# Nanobody substitutions at the surface of a bacterial DUF3786 protein

The nanobody covered a largely helical surface of a bacterial DUF3786 domain-containing protein, where hydrophobic side chains lay among aspartates and polar loops. No binder was made or assayed, and all structures and binding effects were computed.

Target sequence: MLYNRCSEVDENFWRDLAQADPEDILQRTGVRRNHNALHIPYFNRELVVDQEQRRIFLADAPADEPGFRRCLITLLYLLLIDKSALGPPVSPLELPGATMFFQQSGPHAIPSAPLEERFGRDLPGFLEVGRRLGAETRAGGDAALAFRVFPGLTVEVILWLADDEFPAQVSFTVPAQLHRFWQHDAVLGLLGVVVKELLQADTPAAK

Starting nanobody sequence: EVQLVESGGGVVQPGGSLRLSCVASRIKLYYLDIAWYRQTPGNQRDWLATIGVMGKLEYADSVKGRFTVSRDNAKNTVYLQMNSLRPEDTALYYCRDVNTDYWGQGTLVTVSS

Predicted starting complex, target first:
Amino acid sequence: MLYNRCSEVDENFWRDLAQADPEDILQRTGVRRNHNALHIPYFNRELVVDQEQRRIFLADAPADEPGFRRCLITLLYLLLIDKSALGPPVSPLELPGATMFFQQSGPHAIPSAPLEERFGRDLPGFLEVGRRLGAETRAGGDAALAFRVFPGLTVEVILWLADDEFPAQVSFTVPAQLHRFWQHDAVLGLLGVVVKELLQADTPAAK
Amino acid sequence: EVQLVESGGGVVQPGGSLRLSCVASRIKLYYLDIAWYRQTPGNQRDWLATIGVMGKLEYADSVKGRFTVSRDNAKNTVYLQMNSLRPEDTALYYCRDVNTDYWGQGTLVTVSS
């Protein structure tokens, strides 16, 4: 489908990154720079952003082709985020303008359903994928996990298990003030990245 | 603070086509969630389509298959290509940054024989 690969990210984002002041990027985000590469903590791993080759890859799996969504939110993080201006956890629905963008169903729905389906009756499995991704525990629900996607950009995932009367429920938090830096489609993209990482960590490859 | 200007409206026969333009100054459109709306007199604005910063395209059922949104970053422009136009598509058309309350003047589309 349209926008499946990292190479499909609009070249203007790369051009903007190349024109940006490197010291400003470092100050706003705290990422590490080595010549033409930026090194960004990503969950409990590291992304490398190679500006010369216009590639974004995991340091420990450089041949693994990243998806469009992960690549674009990485560039938007470097270009736009000031981590010192982000606030405490809030629902994405509490961000200003969110109710005009997010819908209860369809493409603009907060993507809780895949996690509810997978973990809604499997608390040990939820906690295990949290451990694999380096999440910290939080109070809330039957379990809540905090995933550091990038420095200062933590997403919490809060799980209420299904029971005889009620289906499972998953909710998310993002840092307050994120709307100052990102449009809500990017916030949705961030949540999608978190969902994908959890589901991928749930199925450890035989490798 | 961001001004988006609509243009390209006009009079067209049923079954015809028009391409509307949404042009920004002072901001790069590829950083924005941009949506198209239309309004008939005395009614609320109806959402038609959205192109988000992540590239996700969405269309209202009433226009799906007939309308297409695209973006030309070199011209800092978002387009609404309208095909197979019907008299009920007659309206004032707007583009908007989804995250603001600003509405421009719009561009009028009239579909009549």

Residues were numbered sequentially along each chain, not by an antibody scheme. In the starting model, the binder's CDR1 lay against target Phe13, Asp16, Leu76, Leu79 and Leu80. CDR2 reached target Arg69, Leu72, Ile73, Pro107 and His108, and CDR3 touched Met100 and Phe101. All three loops met the target segment from Gln183 to Ala186. Each design was built on the best design so far and compared with it.

## Around target Asp185 and Asp16

The p.Asp33Asn variant was predicted to show weaker binding than the starting design. In CDR1, Asp33 had sat near the like-charged target Asp185 while hydrogen-bonding to the backbone of His184 and Asp185. Asn33 removed that charge and hydrogen-bonded to Asp185, but gave up the backbone bonds, and binder Met54 lost touch with target Ile73. These losses may have outweighed the relief of repulsion.

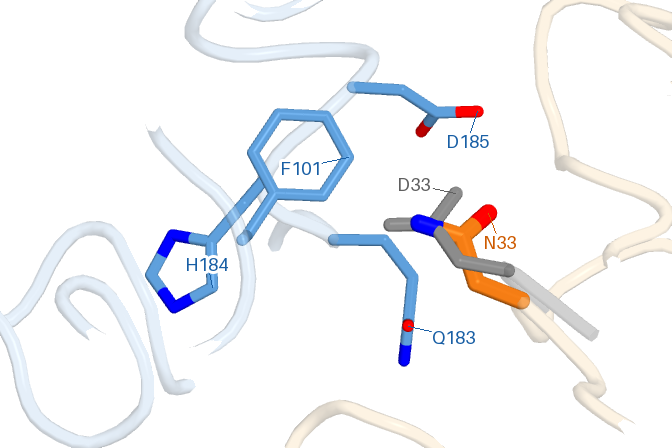
The p.Asp33Asn substitution, with the old side chain in gray, the new one in orange, and target Phe101, Gln183, His184 and Asp185 in blue. These views use one predicted model apiece and draw its polar contacts as dashes; the discussion ignores those that don't recur across predictions.

For the p.Val53Trp variant, predicted affinity declined sharply. In CDR2, Val53 had rested on target Asp185 and Ala186 and bonded to Asp185 through its backbone. Tryptophan also reached target Phe13, Leu72, Leu76 and Gln183, but that hydrogen bond disappeared, as did the one from binder Asp33 to target His184. The bulky ring probably disturbed the polar fit.

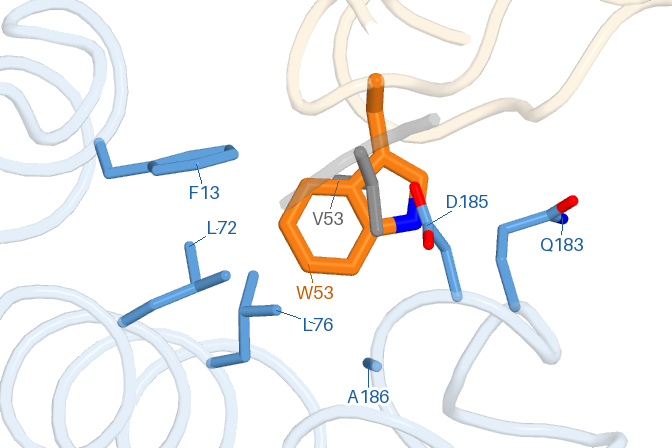
The p.Val53Trp substitution with target Phe13, Leu72, Leu76, Gln183, Asp185 and Ala186.

With p.Tyr30Lys and p.Arg96Lys together, the binder was expected to bind far less avidly. In CDR1, Lys30 kept the tyrosine's packing against target Asn12 and Phe13, bonded to the Asn12 backbone, and replaced a hydrogen bond to Asp16 with a salt bridge. In CDR3, Lys96 lost the arginine's contact with target Met100. Either the missing aromatic ring or the shorter CDR3 side chain could have been responsible.

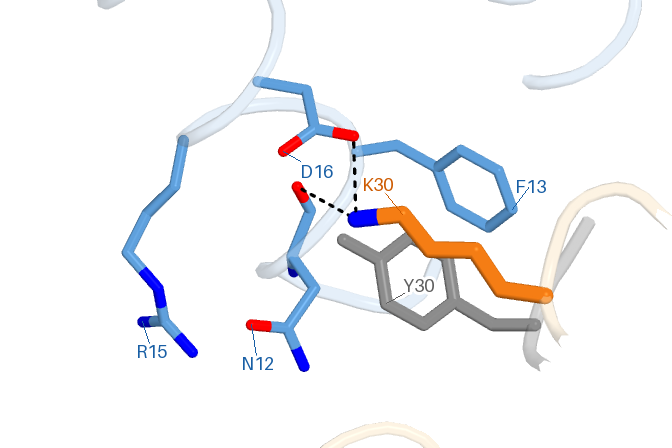
The p.Tyr30Lys substitution with target Asn12, Phe13, Arg15 and Asp16.

## CDR2 and the CDR1 hydrophobic contact

In the model, p.Gly52Leu rendered the binder stickier toward the target. Glycine had only grazed target Asp185, whereas leucine packed against it, plausibly filling empty space. Binder Asn99 gained a bond to the target His184 backbone as Asp33 lost one, and Val53 lost its backbone bond to Asp185. This became the best design so far.

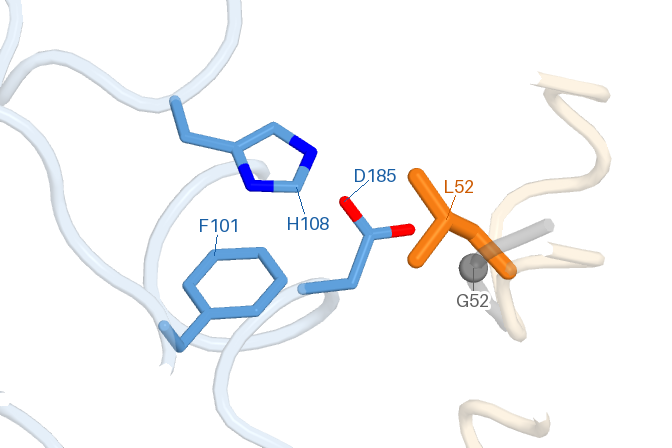
The p.Gly52Leu substitution with target Phe101, His108 and Asp185.

The predicted effect of combining p.Leu52Phe and p.Val53Ile was weaker binding. Phe52 extended beyond target Asp185 to Phe101 and His108, while Ile53 packed against Gln183 instead of Asp185 and bonded to Asp185 through its backbone. However, the salt bridge from binder Lys28 to target Asp16 was lost, along with the bond from binder Asp33 to the Asp185 backbone. The added bulk may have shifted CDR1.

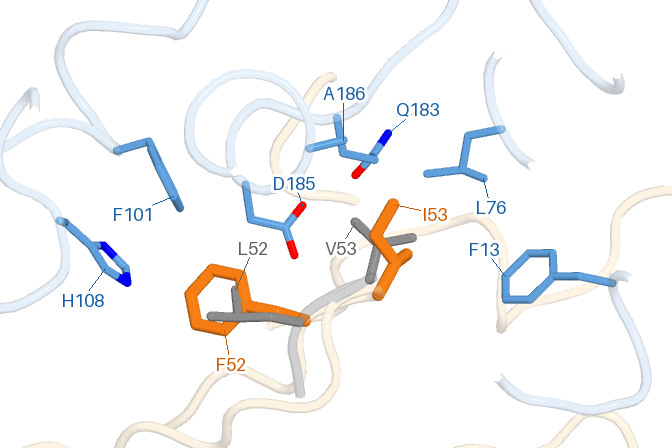
The p.Leu52Phe and p.Val53Ile substitutions with target Phe13, Leu76, Phe101, His108, Gln183, Asp185 and Ala186.

The p.Tyr31Ile variant was predicted to show much weaker binding than the best design so far. In CDR1, Tyr31 had spanned target Phe13, Leu76, Leu79 and Leu80 and hydrogen-bonded to Asp16. Isoleucine retained only Leu80. The site apparently needed both the reach of the ring and a polar tip, which hydrophobicity alone could not replace.

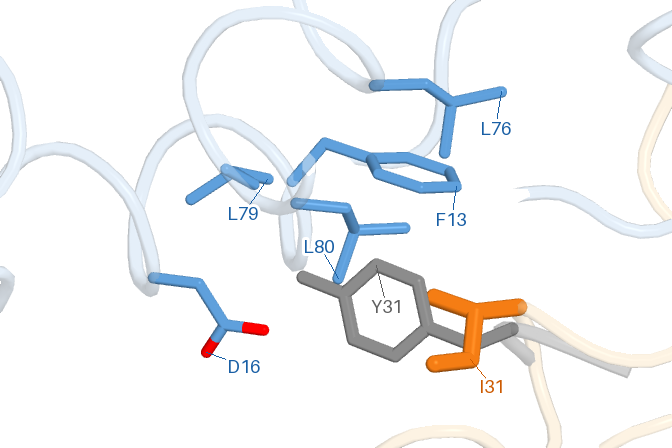
The p.Tyr31Ile substitution with target Phe13, Asp16, Leu76, Leu79 and Leu80.

For the p.Leu52Tyr variant, computed affinity fell. Like phenylalanine, tyrosine added target Phe101 and His108 to the contact with Asp185. Meanwhile, binder Val53 stopped packing against Asp185, Glu58 stopped packing against His108, and Asn99 lost its bond to the target His184 backbone. Both aromatic designs suggested that a ring here displaced other contacts.

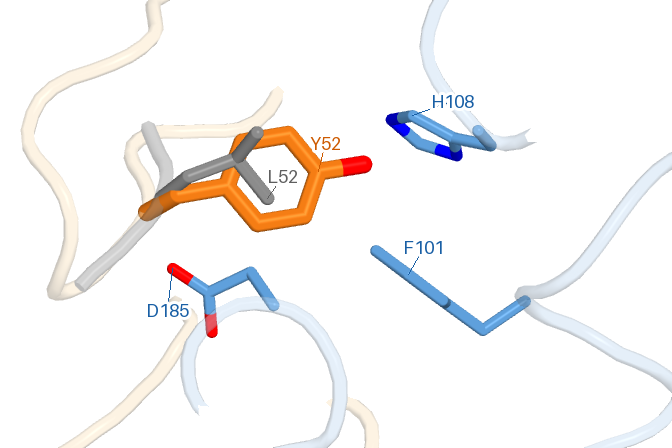
The p.Leu52Tyr substitution with target Phe101, His108 and Asp185.

With p.Gly55Glu, the binder was predicted to bind less avidly. This CDR2 glycine had only brushed target Tyr3. Glutamate packed against Tyr3 and Phe68 but brought a negative charge close to target Asp10. Repulsion, or the loss of glycine's backbone freedom, may have cancelled the benefit of the new packing.

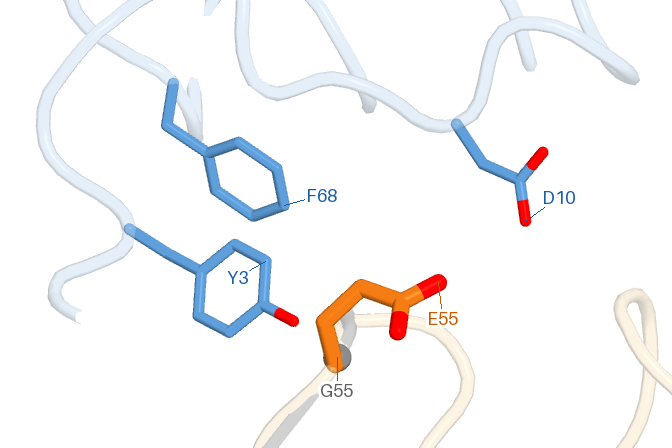
The p.Gly55Glu substitution with target Tyr3, Asp10 and Phe68.

## Polar contacts across the three loops

The p.Lys28Phe substitution rendered the modelled binder less sticky toward the target. In CDR1, Lys28 had formed a salt bridge with target Asp16, which phenylalanine scarcely reached. Losing that charge pairing was the simplest explanation, since a nonpolar ring offers little to a carboxylate.

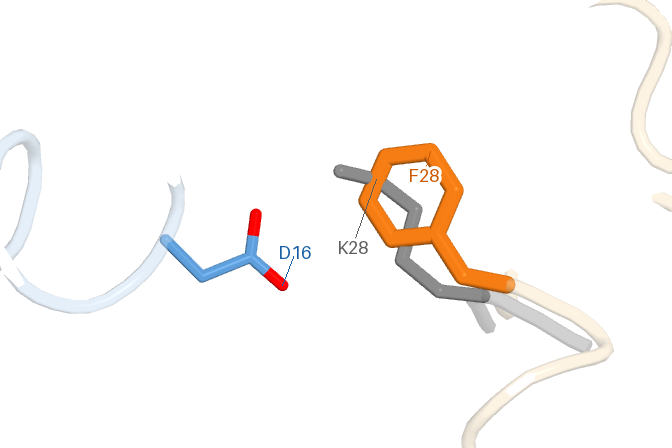
The p.Lys28Phe substitution with target Asp16.

The computed effect of p.Glu58Ser with p.Asn99Leu was much weaker binding. In CDR2, Glu58 had packed against and hydrogen-bonded to target His108, whereas the shorter serine made no lasting contact. In CDR3, Leu99 still lay against target Gln183 and His184 but could not reproduce the asparagine's hydrogen bonds to them. Polar contacts were thus lost at both sites, and their separate costs remained unknown.

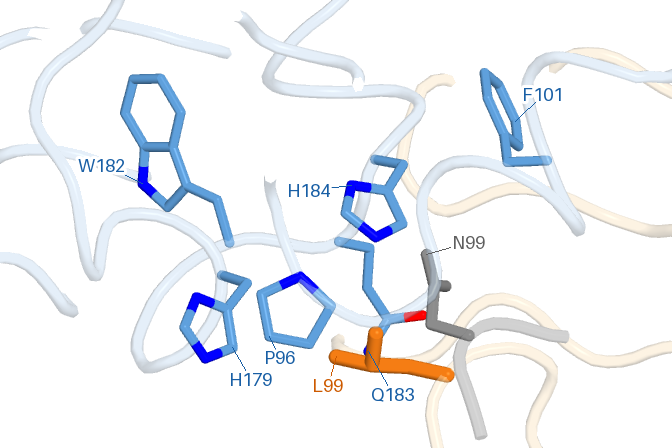
The p.Asn99Leu substitution with target Pro96, Phe101, His179, Trp182, Gln183 and His184.

The variant carrying p.Tyr30His and p.Asn99Thr was expected to show weaker binding than the best design so far. His30 preserved the tyrosine's contacts with target Asn12 and Phe13 and its hydrogen bond to Asp16, although it no longer packed against Asp16. Thr99 kept only the packing against target His184. The lost CDR3 hydrogen bonds were a plausible cause, but the smaller CDR1 ring could also have contributed.

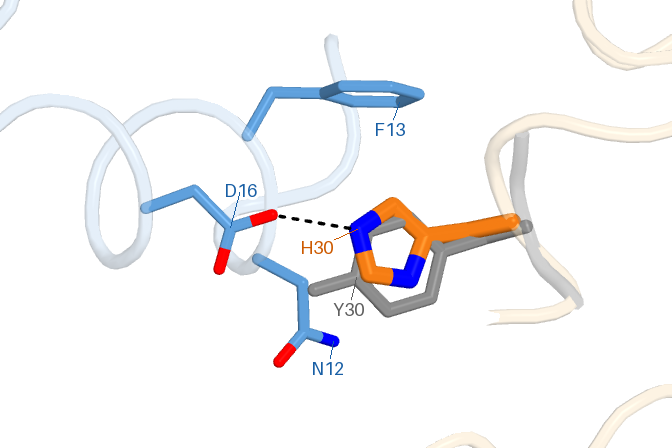
The p.Tyr30His substitution with target Asn12, Phe13 and Asp16.

## The target's His108 loop and Gln183 segment

For the p.Lys56Gly variant, predicted affinity improved. In CDR2, Lys56 had made only marginal contact with target Pro107, and glycine had no persistent partner. The contacts did not explain the gain, although glycine may have eased the loop's conformation. The substitution was carried forward alongside Leu52.

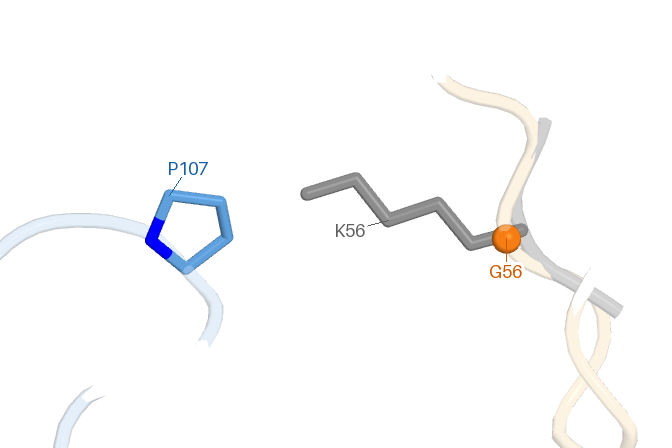
The p.Lys56Gly substitution with target Pro107.

With p.Glu58Tyr, the binder was predicted to bind much less avidly. Tyrosine still packed against target His108 but lacked the glutamate's hydrogen bond, and binder Val53 lost contact with target Asp185 and Ala186. As with the earlier serine design, this was consistent with His108 favoring a carboxylate partner.

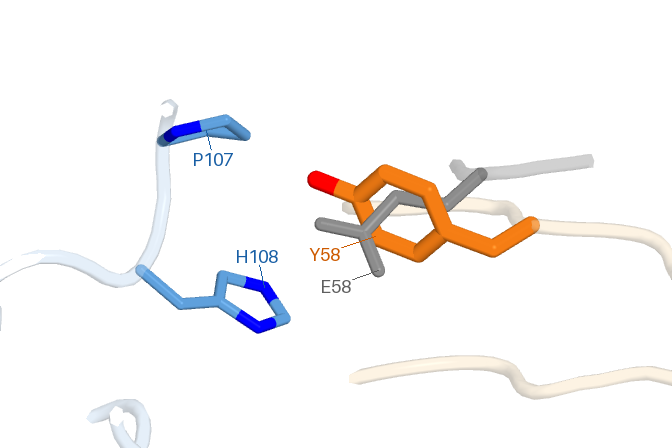
The p.Glu58Tyr substitution with target Pro107 and His108.

Together, p.Leu29Ala and p.Asp33Ser rendered the binder stickier in the model. Neither leucine nor alanine at CDR1 position 29 contacted the target consistently. Ser33 kept the contacts with target Gln183 and hydrogen-bonded to Asp185 without the aspartate's like charge. Binder Val53 regained its backbone bond to Asp185, and framework Arg71 formed a salt bridge with target Asp10.

Because Asn33 had also removed the charge, neutrality alone seemed an insufficient explanation. Serine's smaller size, the alanine or the intervening CDR2 changes may have mattered. Both substitutions were carried forward.

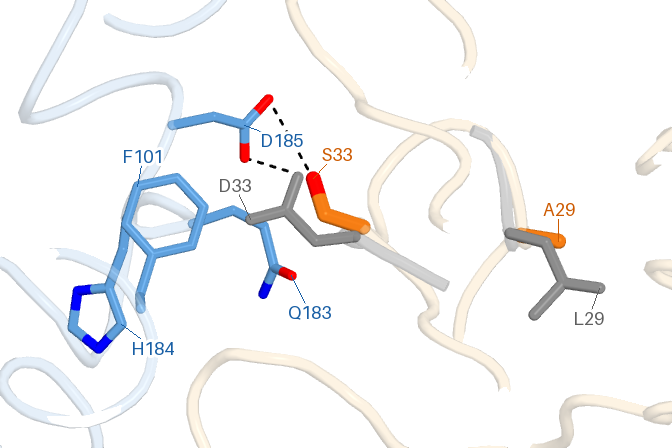
The p.Leu29Ala and p.Asp33Ser substitutions with target Phe101, Gln183, His184 and Asp185.

The predicted effect of p.Gly56Asn with p.Asn99Ser was weaker binding. In the best design so far, the Gly56 backbone had come to hydrogen-bond with target Tyr3, and Asn99 bonded to the backbone of target His179, Trp182 and His184. Asn56 lost the Tyr3 bond. Ser99 bonded to Gln183 and the His184 backbone but no longer to His179 or Trp182. Either loss could have accounted for the decline.

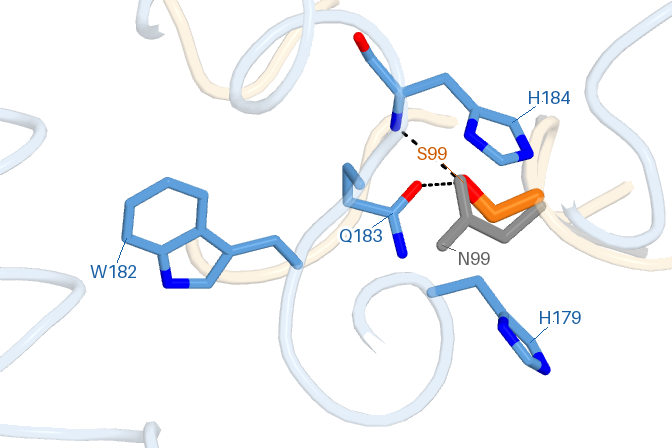
The p.Asn99Ser substitution with target His179, Trp182, Gln183 and His184.

## The complex and the target's preferences

The best design overall carried p.Leu29Ala, p.Asp33Ser, p.Gly52Leu and p.Lys56Gly. It was predicted to bind far more strongly than the starting nanobody, and its interface was modelled with confidence.

Final nanobody sequence: EVQLVESGGGVVQPGGSLRLSCVASRIKAYYLSIAWYRQTPGNQRDWLATILVMGGLEYADSVKGRFTVSRDNAKNTVYLQMNSLRPEDTALYYCRDVNTDYWGQGTLVTVSS

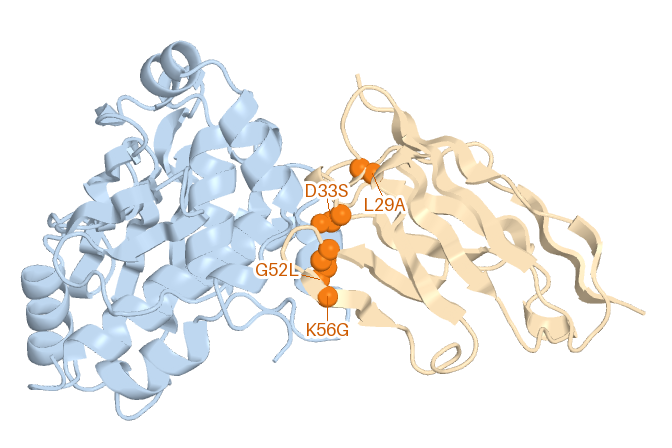
The whole final complex, with the target in pale blue, the binder in pale orange, and side chains that differ from the start as orange spheres.

In CDR1, the predictions favored Tyr31 across the target's Phe13 and leucine patch, and a positive Lys28 opposite target Asp16. Beside target Asp185, they favored the small, neutral Ser33, though only in combination with Ala29. In CDR2, they favored mid-sized aliphatic residues at 52 and 53, glycine at 55 and 56, and Glu58 as a hydrogen-bond partner for target His108.

The amide of binder Asn99 appeared suited to the target backbone from His179 to His184, while Tyr30 and Arg96 supplied packing against target Phe13 and Met100, respectively. These three positions were changed only in paired substitutions, so their individual importance was less certain. Binder Met54 covered target Leu72 and Ile73 but was never varied.

The predictions argued against aromatic bulk at binder positions 52, 53 and 58, an acidic residue near target Asp10, and trading established hydrogen bonds or salt bridges for extra packing.